A nanobody against a Bacillus DUF2524 domain-containing protein

The surface this nanobody covers is a largely helical face of a DUF2524 domain-containing protein from Bacillus, where methionines and isoleucines lie among lysines and glutamates. Every structure here, and every gain, loss or lack of change, is computed rather than measured.

Target sequence: MELVQERKDDLNKKVMDKVQQLQVKFTQERTVELNDEMKQAMEEKIILESFISEQEGTIPDVVLVTLKQKIRRLNSDIKVCEARLKAYK

Starting nanobody: QVQLVESGGGLVRTGGSLRLSCAASGSINGNYEDKWYRQAPGLQREWIATISSFGIKHYASSVEGRFTGSRENEETVYLYLNNLEPEDTAVYYCEVEIFSNSRSYWGQGTQVTVSS

The predicted pose of the binder on its target:
Amino acid sequence: MELVQERKDDLNKKVMDKVQQLQVKFTQERTVELNDEMKQAMEEKIILESFISEQEGTIPDVVLVTLKQKIRRLNSDIKVCEARLKAYK
Amino acid sequence: QVQLVESGGGLVRTGGSLRLSCAASGSINGNYEDKWYRQAPGLQREWIATISSFGIKHYASSVEGRFTGSRENEETVYLYLNNLEPEDTAVYYCEVEIFSNSRSYWGQGTQVTVSS
């Protein structure tokens, strides 16, 4: 009876160790993805902002509104990614 | 509430260099954009540089190759002005956009005067 309990305890530890390994791997992979998404959104935002700043006064109003809307969406995307990263810490 | 104060401006000869500072009243953490602008007398404010928390840097064509921006720490941003020309004479402003609260903060400006 005690030997059977020792085997169950050993198996439970192996399962818990594996679950923990998978959780760490998932968190690491998700963290990399979120950082890459934020970096890409920041790059697009800066390109659009630089274009608007250098071309201000020559951009048709309808185009300018569209570009500013895209920038707002990129800002929101960055904020969401940042919040999700904070949750993994 | 974050307050920004620019400093490091002054009078310099053509070809000279200056380092401008933008100091925050508190720590700026997370994701941000540090932006620099200048305004010469009688002209519109001109964007000149953006530096992101990911190290992405963009410069206006008028200053590219001569000006370099960097963040020293959570409180201080620098703008290095090299090979200055009289046309660079202006009041220089910093802006910091913080993504977590969707707010931008501005400094009061620092005067740069480049003599012949």
């Amino acid at each position: 009876m005690e030997l059977v309990q020792e085997r169950k305890d050993d198996l439970n530890k192996k399962v818990m160790d594996k679950v923990q390994q998978l959780q760490v791997k998932f968190t690491q992979e998700r963290t990399v993805e979120l950082n890459d998404e934020m970096k890409q959104a920041m790059e697009e935002k800066i390109i659009l902002e630089s274009f608007i700043s250098e071309q201000e006064g020559t951009i048709p109003d309808v185009v300018l509104v569209t570009l500013k809307q895209k920038i707002r969406r990129l800002n929101s995307d960055i904020k969401v990614c940042e919040a999700r990263l904070k949750a993994y810490k | 509430q974050v307050q920004l104060v620019e400093s490091g401006g002054g009078l310099v000869r053509t070809g000279g260099s200056l380092r401008l500072s933008c100091a925050a009243s508190g720590s700026i953490n997370g994701n941000y954009e540090d932006k620099w602008y200048r305004q010469a007398p009688g002209l519109q404010r001109e964007w000149i540089a953006t530096i992101s928390s990911f190290g992405i840097k963009h410069y206006a064509s008028s200053v590219e190759g001569r000006f370099t921006g960097s963040r020293e720490n959570e409180e201080t941003v620098y703008l290095y002005l090299n090979n200055l020309e009289p046309e660079d004479t202006a009041v220089y402003y910093c802006e910091v956009e913080i993504f977590s609260n969707s707010r931008s903060y501005w400094g009061q400006g620092t005067q740069v005067t480049v003599s012949s």

Residues are numbered sequentially along each chain, not by an antibody scheme. Each round makes one swap in the current lead, the best nanobody so far.

Round 1. The swap is S to H at position 52, in CDR2, where serine rests against target M42. It is predicted to be strongly deleterious. The variant cannot be placed reliably on the target, perhaps because this spot has too little room for a ring.

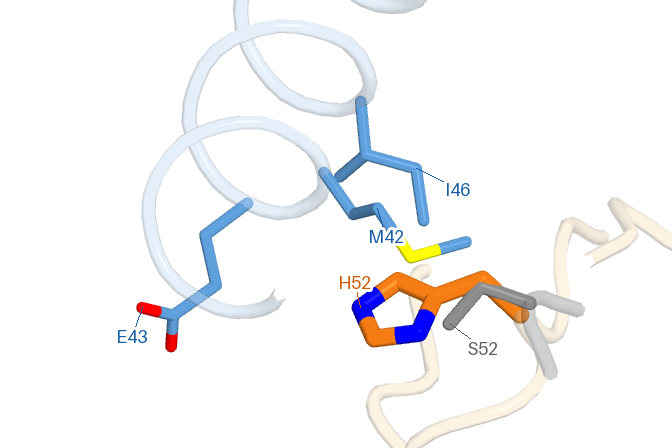
S to H at position 52 near target M42, E43 and I46, with the old side chain gray, the new one orange and target residues blue. These views use one predicted model apiece and draw its polar contacts as dashes; a bond that most other predictions lack is treated as absent in the text.

Round 2. CDR2 receives I to R at position 56, replacing an isoleucine that lies across target M42, E43 and I46. Predicted affinity is lower, and the binding geometry becomes uncertain. Arginine could in principle pair with E43, but a long, charged chain probably covers the neighboring hydrophobic residues poorly.

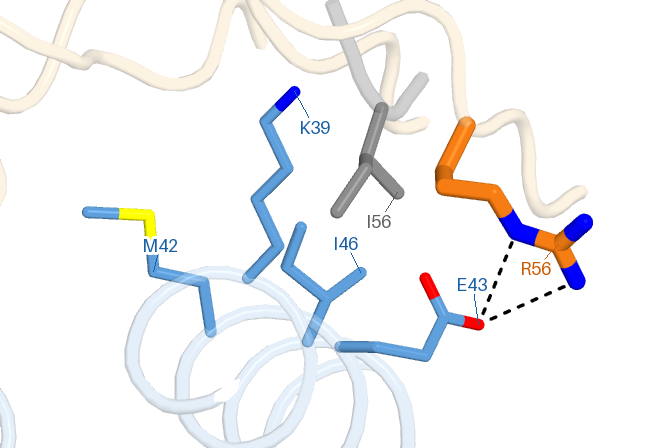
I to R at position 56, with target K39, M42, E43 and I46.

Round 3. Next is E to W at position 33, in CDR1. The glutamate touches target M42, K45 and I46, forms a salt bridge with K45, and sits near the like-charged E49. The swap is predicted to diminish binding sharply. No dependable complex emerges, and tryptophan may simply be too bulky here.

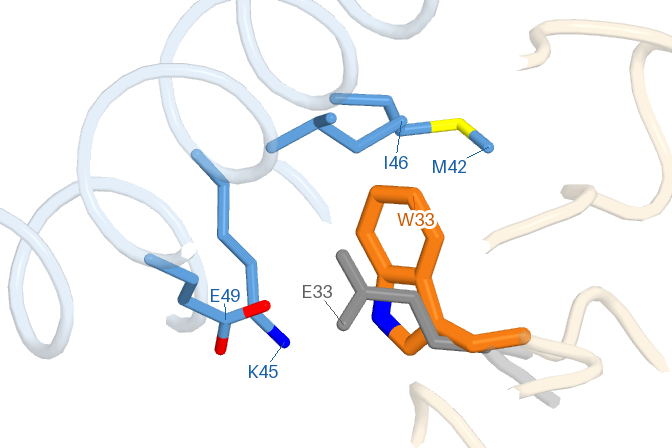
E to W at position 33, with target M42, K45, I46 and E49.

Round 4. In CDR3, F to W at position 99 enlarges a ring that meets target M42, K45 and I78. This is predicted to be harmful. The variant's placement is unclear, so one can only infer that the larger ring disturbs a close fit.

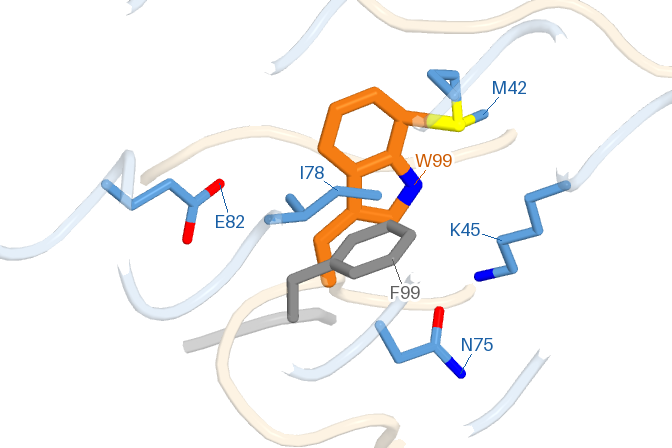
F to W at position 99, with target M42, K45, N75, I78 and E82.

Round 5. The swap is H to K at position 58, a CDR2 residue leaning on target I46 and I47. It is predicted to be beneficial, and this variant becomes the current lead. Lysine keeps I46 and trades I47 for S50. Its flexible carbon chain may follow the helix better while leaving the charge exposed to water; no new salt bridge appears.

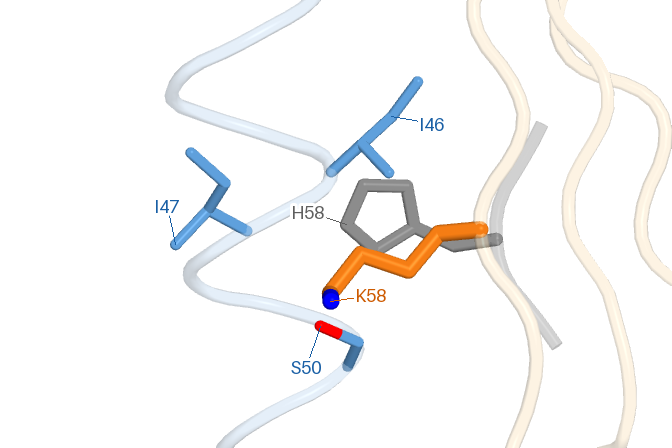
H to K at position 58, with target I46, I47 and S50.

Round 6. CDR1 takes Y to L at position 32, where tyrosine only grazes target M42. Predicted affinity is much lower. Leucine makes no lasting target contact, and the neighboring binder residue N31 loses a hydrogen bond to target E82. The tyrosine ring may therefore matter mainly for shaping the loop.

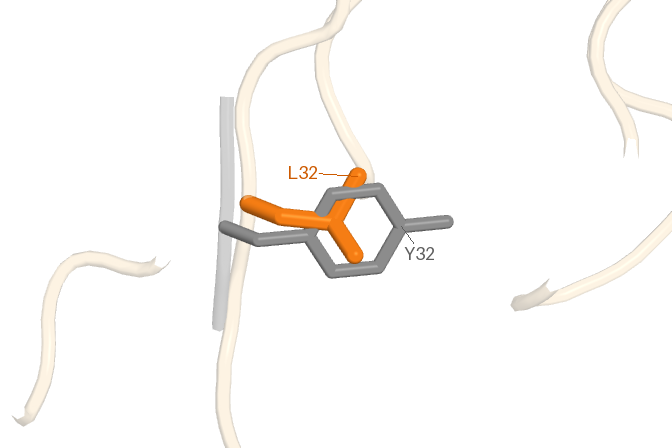
Y to L at position 32, with no target residue near enough to draw.

Round 7. The swap is F to L at position 54, in CDR2, whose ring lies against target M38 and K39. It is predicted to be neutral, so the lead keeps phenylalanine. Leucine touches both residues as well as M42, and binder N31 now reaches target M38. A hydrophobic side chain seems able to serve here without being aromatic.

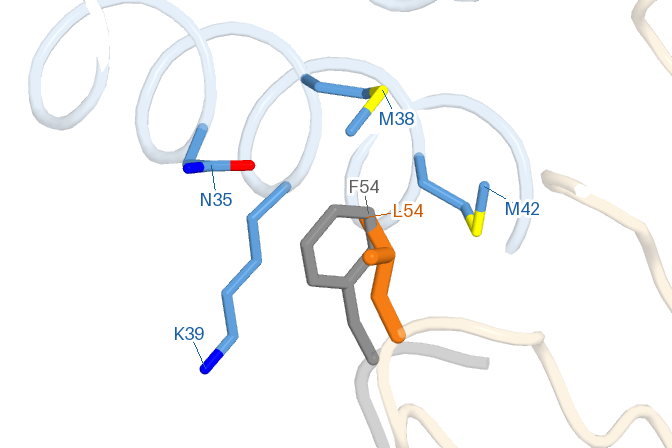
F to L at position 54, with target N35, M38, K39 and M42.

Round 8. With F to W at position 54, the same phenylalanine against target M38 and K39 gives way to a larger ring. The swap is predicted to diminish binding. Tryptophan touches M38 and M42 but loses K39, suggesting that it must sit differently to fit its bulk.

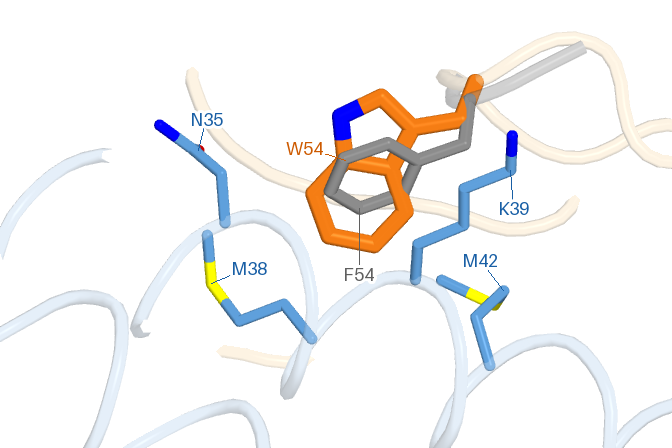
F to W at position 54, with target N35, M38, K39 and M42.

Round 9. In CDR1, N to P at position 31 replaces an asparagine that hydrogen bonds to target E82 through both backbone and side chain. It is predicted to boost binding and joins K58 in the current lead. Proline gives up those bonds but nestles against target I78 and E82, while binder E33 regains contact with target M42. A compact nonpolar ring that stiffens the loop may be worth more than exposed hydrogen bonds.

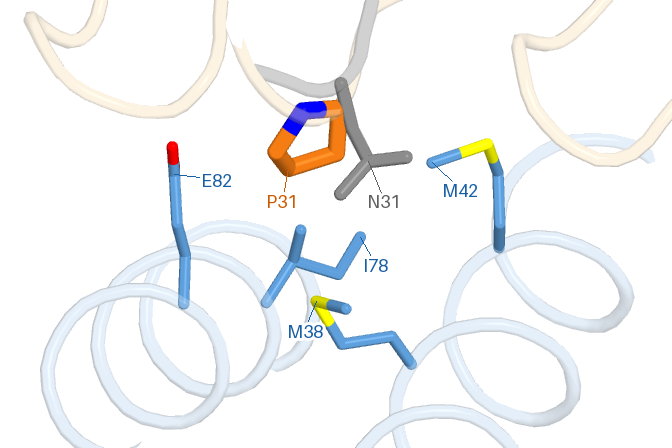
N to P at position 31, with target M38, M42, I78 and E82.

Round 10. The swap F to G at position 54 removes a side chain that now spans target M38, K39 and M42. It is predicted to be very harmful. Glycine merely brushes K39 and M42. Binder E33 and S52 both lose target M42, although binder P31 picks up M38 and M42. Position 54 apparently needs a medium-sized hydrophobic group to seat this part of the interface.

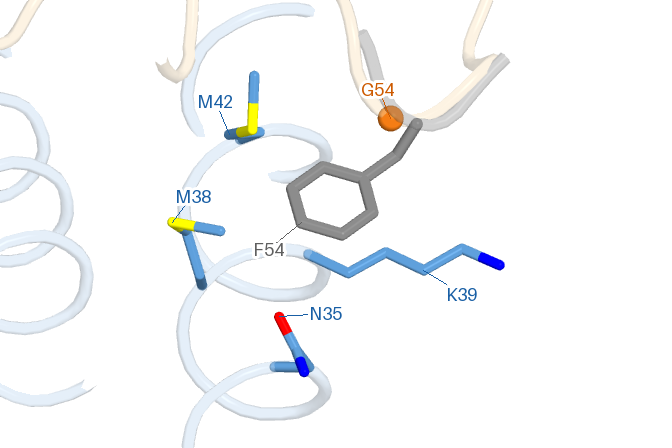
F to G at position 54, with target N35, M38, K39 and M42.

Round 11. The swap is E to L at position 33. In this lead, the glutamate touches target M42, forms its salt bridge with K45 and remains near E49. Predicted affinity is higher, and L33 enters the current lead. Leucine lies against M42, K45 and I46; elsewhere, binder P31 gains target M38 and binder I56 loses target M42. Hydrophobic contact and relief from E49's repulsion probably outweigh the lost salt bridge, provided the side chain is less bulky than tryptophan.

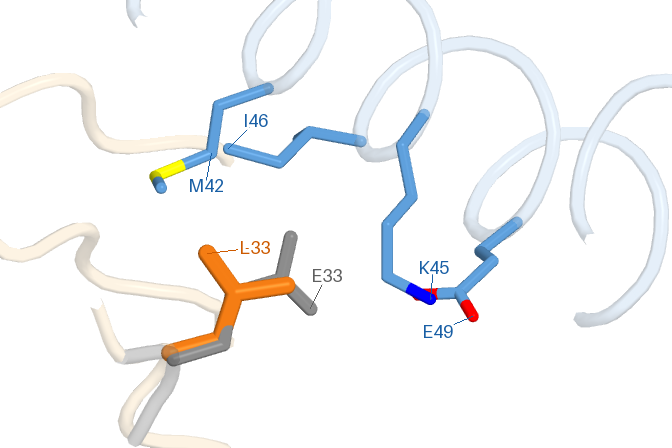
E to L at position 33, with target M42, K45, I46 and E49.

Round 12. With Y to H at position 32, another ring replaces the tyrosine that skims target M42. This is predicted to be harmless, though no improvement, so tyrosine stays. Histidine makes the same faint contact. Together with the leucine result, this suggests that a flat ring supports the loop.

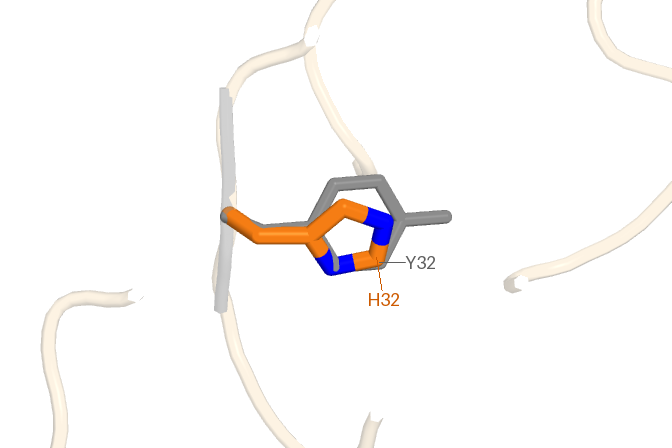
Y to H at position 32, with no target residue near enough to draw.

Round 13. The swap is P to L at position 31, where proline touches target M38, I78 and E82. Predicted affinity falls steeply. Leucine meets M38, M42 and E82 and restores the backbone hydrogen bond to E82, but loses I78. Hydrophobicity alone is evidently not enough; proline's compact shape or backbone restraint is likely what counts.

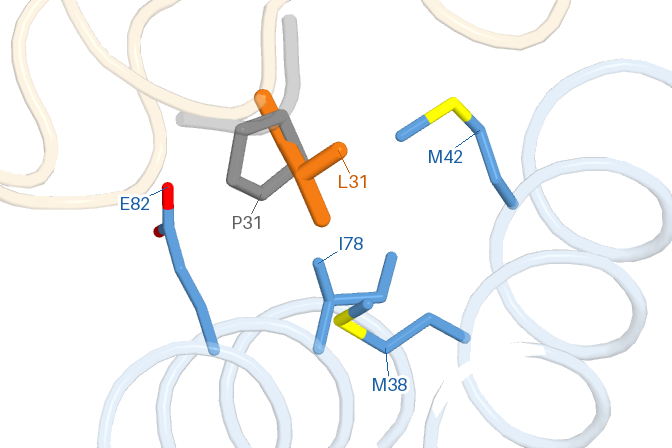
P to L at position 31, with target M38, M42, I78 and E82.

Round 14. Next, P to K at position 31 puts a positive charge in place of the proline beside target M38, I78 and E82. It is predicted to be highly deleterious. The variant finds no trustworthy position on the target. Despite the nearby acidic E82, a long, flexible side chain appears ill-suited to this spot.

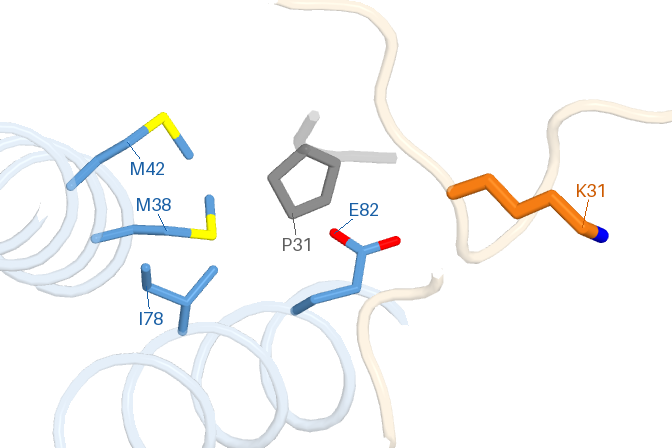
P to K at position 31, with the variant laid onto the earlier design's pose beside target M38, M42, I78 and E82.

Round 15. The swap D to T at position 34 alters a CDR1 residue with no persistent target contact. It is predicted to be neutral and is not kept. Threonine also stays clear of the target, which probably explains the result. Binder P31 loses target M38 at no apparent cost.

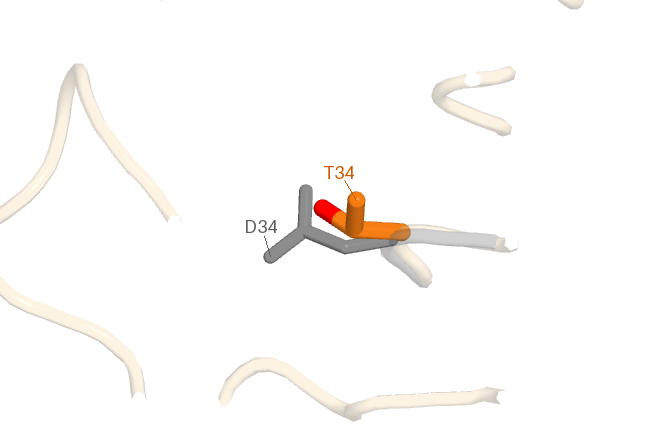
D to T at position 34, with no target residue near enough to draw.

Round 16. In CDR3, S to Q at position 102 replaces a serine hydrogen bonded to target K79. Predicted affinity is about the same, and serine stays. Glutamine rests against K79 without that bond, and binder P31 again loses target M38. The hydrogen bond seems replaceable.

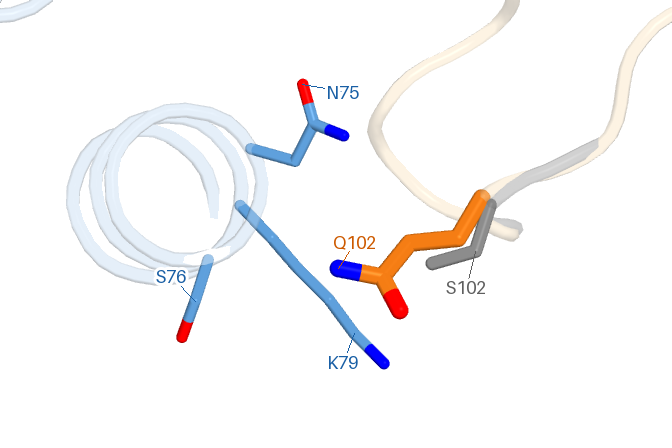
S to Q at position 102, with target N75, S76 and K79.

Round 17. The swap is N to E at position 101, a CDR3 residue that makes no regular contact with the target. It is predicted to leave binding essentially unchanged, so the lead stands. Glutamate finds no partner either, and its charge presumably stays in solvent.

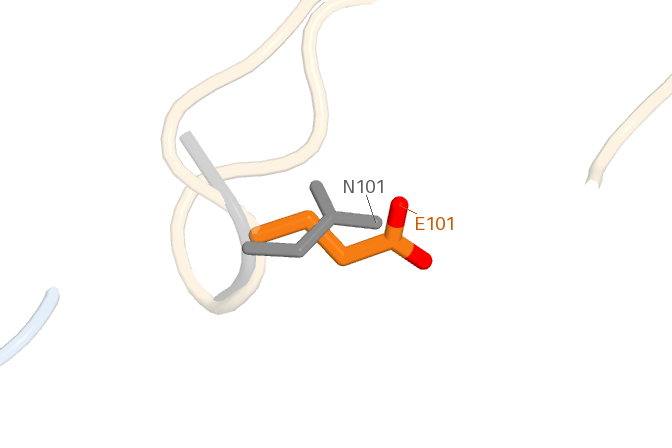
N to E at position 101, with no target residue near enough to draw.

Round 18. CDR3 receives S to E at position 100, where serine lightly brushes target K79. The swap is predicted to be neutral and is not carried forward. Glutamate forms a salt bridge with target K86, but such a pair at the interface edge may gain little over interacting with water.

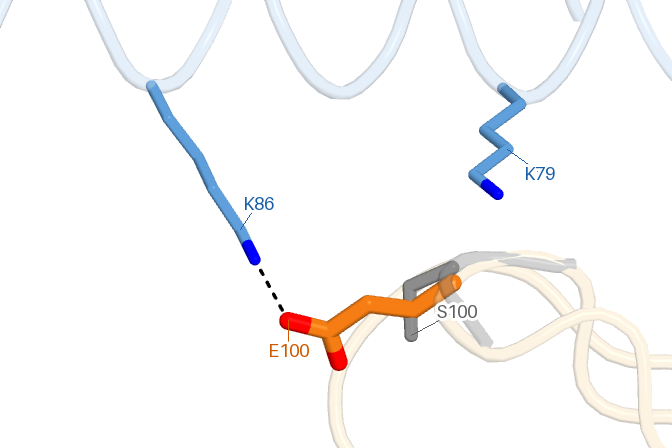
S to E at position 100, with target K79 and K86.

The best design overall carries N to P at position 31, E to L at position 33 and H to K at position 58. Its predicted affinity is much higher than the starting nanobody's, and its interface is modelled with confidence.

Final nanobody: QVQLVESGGGLVRTGGSLRLSCAASGSINGPYLDKWYRQAPGLQREWIATISSFGIKKYASSVEGRFTGSRENEETVYLYLNNLEPEDTAVYYCEVEIFSNSRSYWGQGTQVTVSS

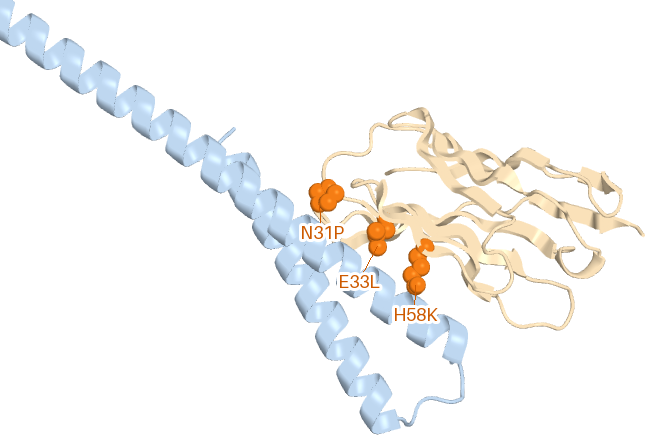
The final complex, with the target pale blue, the binder pale orange and the side chains that differ from the start as orange spheres.

The predictions favor a binder that covers target M38, M42, I46 and I78 with closely fitting, mostly hydrophobic side chains. On the binder, that means proline at 31, leucine at 33, phenylalanine or leucine at 54, isoleucine at 56 and phenylalanine at 99. They also favor a small serine at 52, a ring such as tyrosine or histidine at 32, and lysine at 58 lying along target I46 and S50.

The final model also pairs binder K35 with target E49 and binder E97 with target K45, while framework residues W47 and S61 meet the target between S50 and E54. These positions are untested. Binder positions 34, 100, 101 and 102 tolerate the swaps tried without predicted gain.

The predictions argue against tryptophan at 33, 54 or 99, histidine at 52, glycine at 54, arginine at 56, leucine at 32, and leucine or lysine at 31. On this surface, they reward shape and hydrophobic fit more than an added charge pair.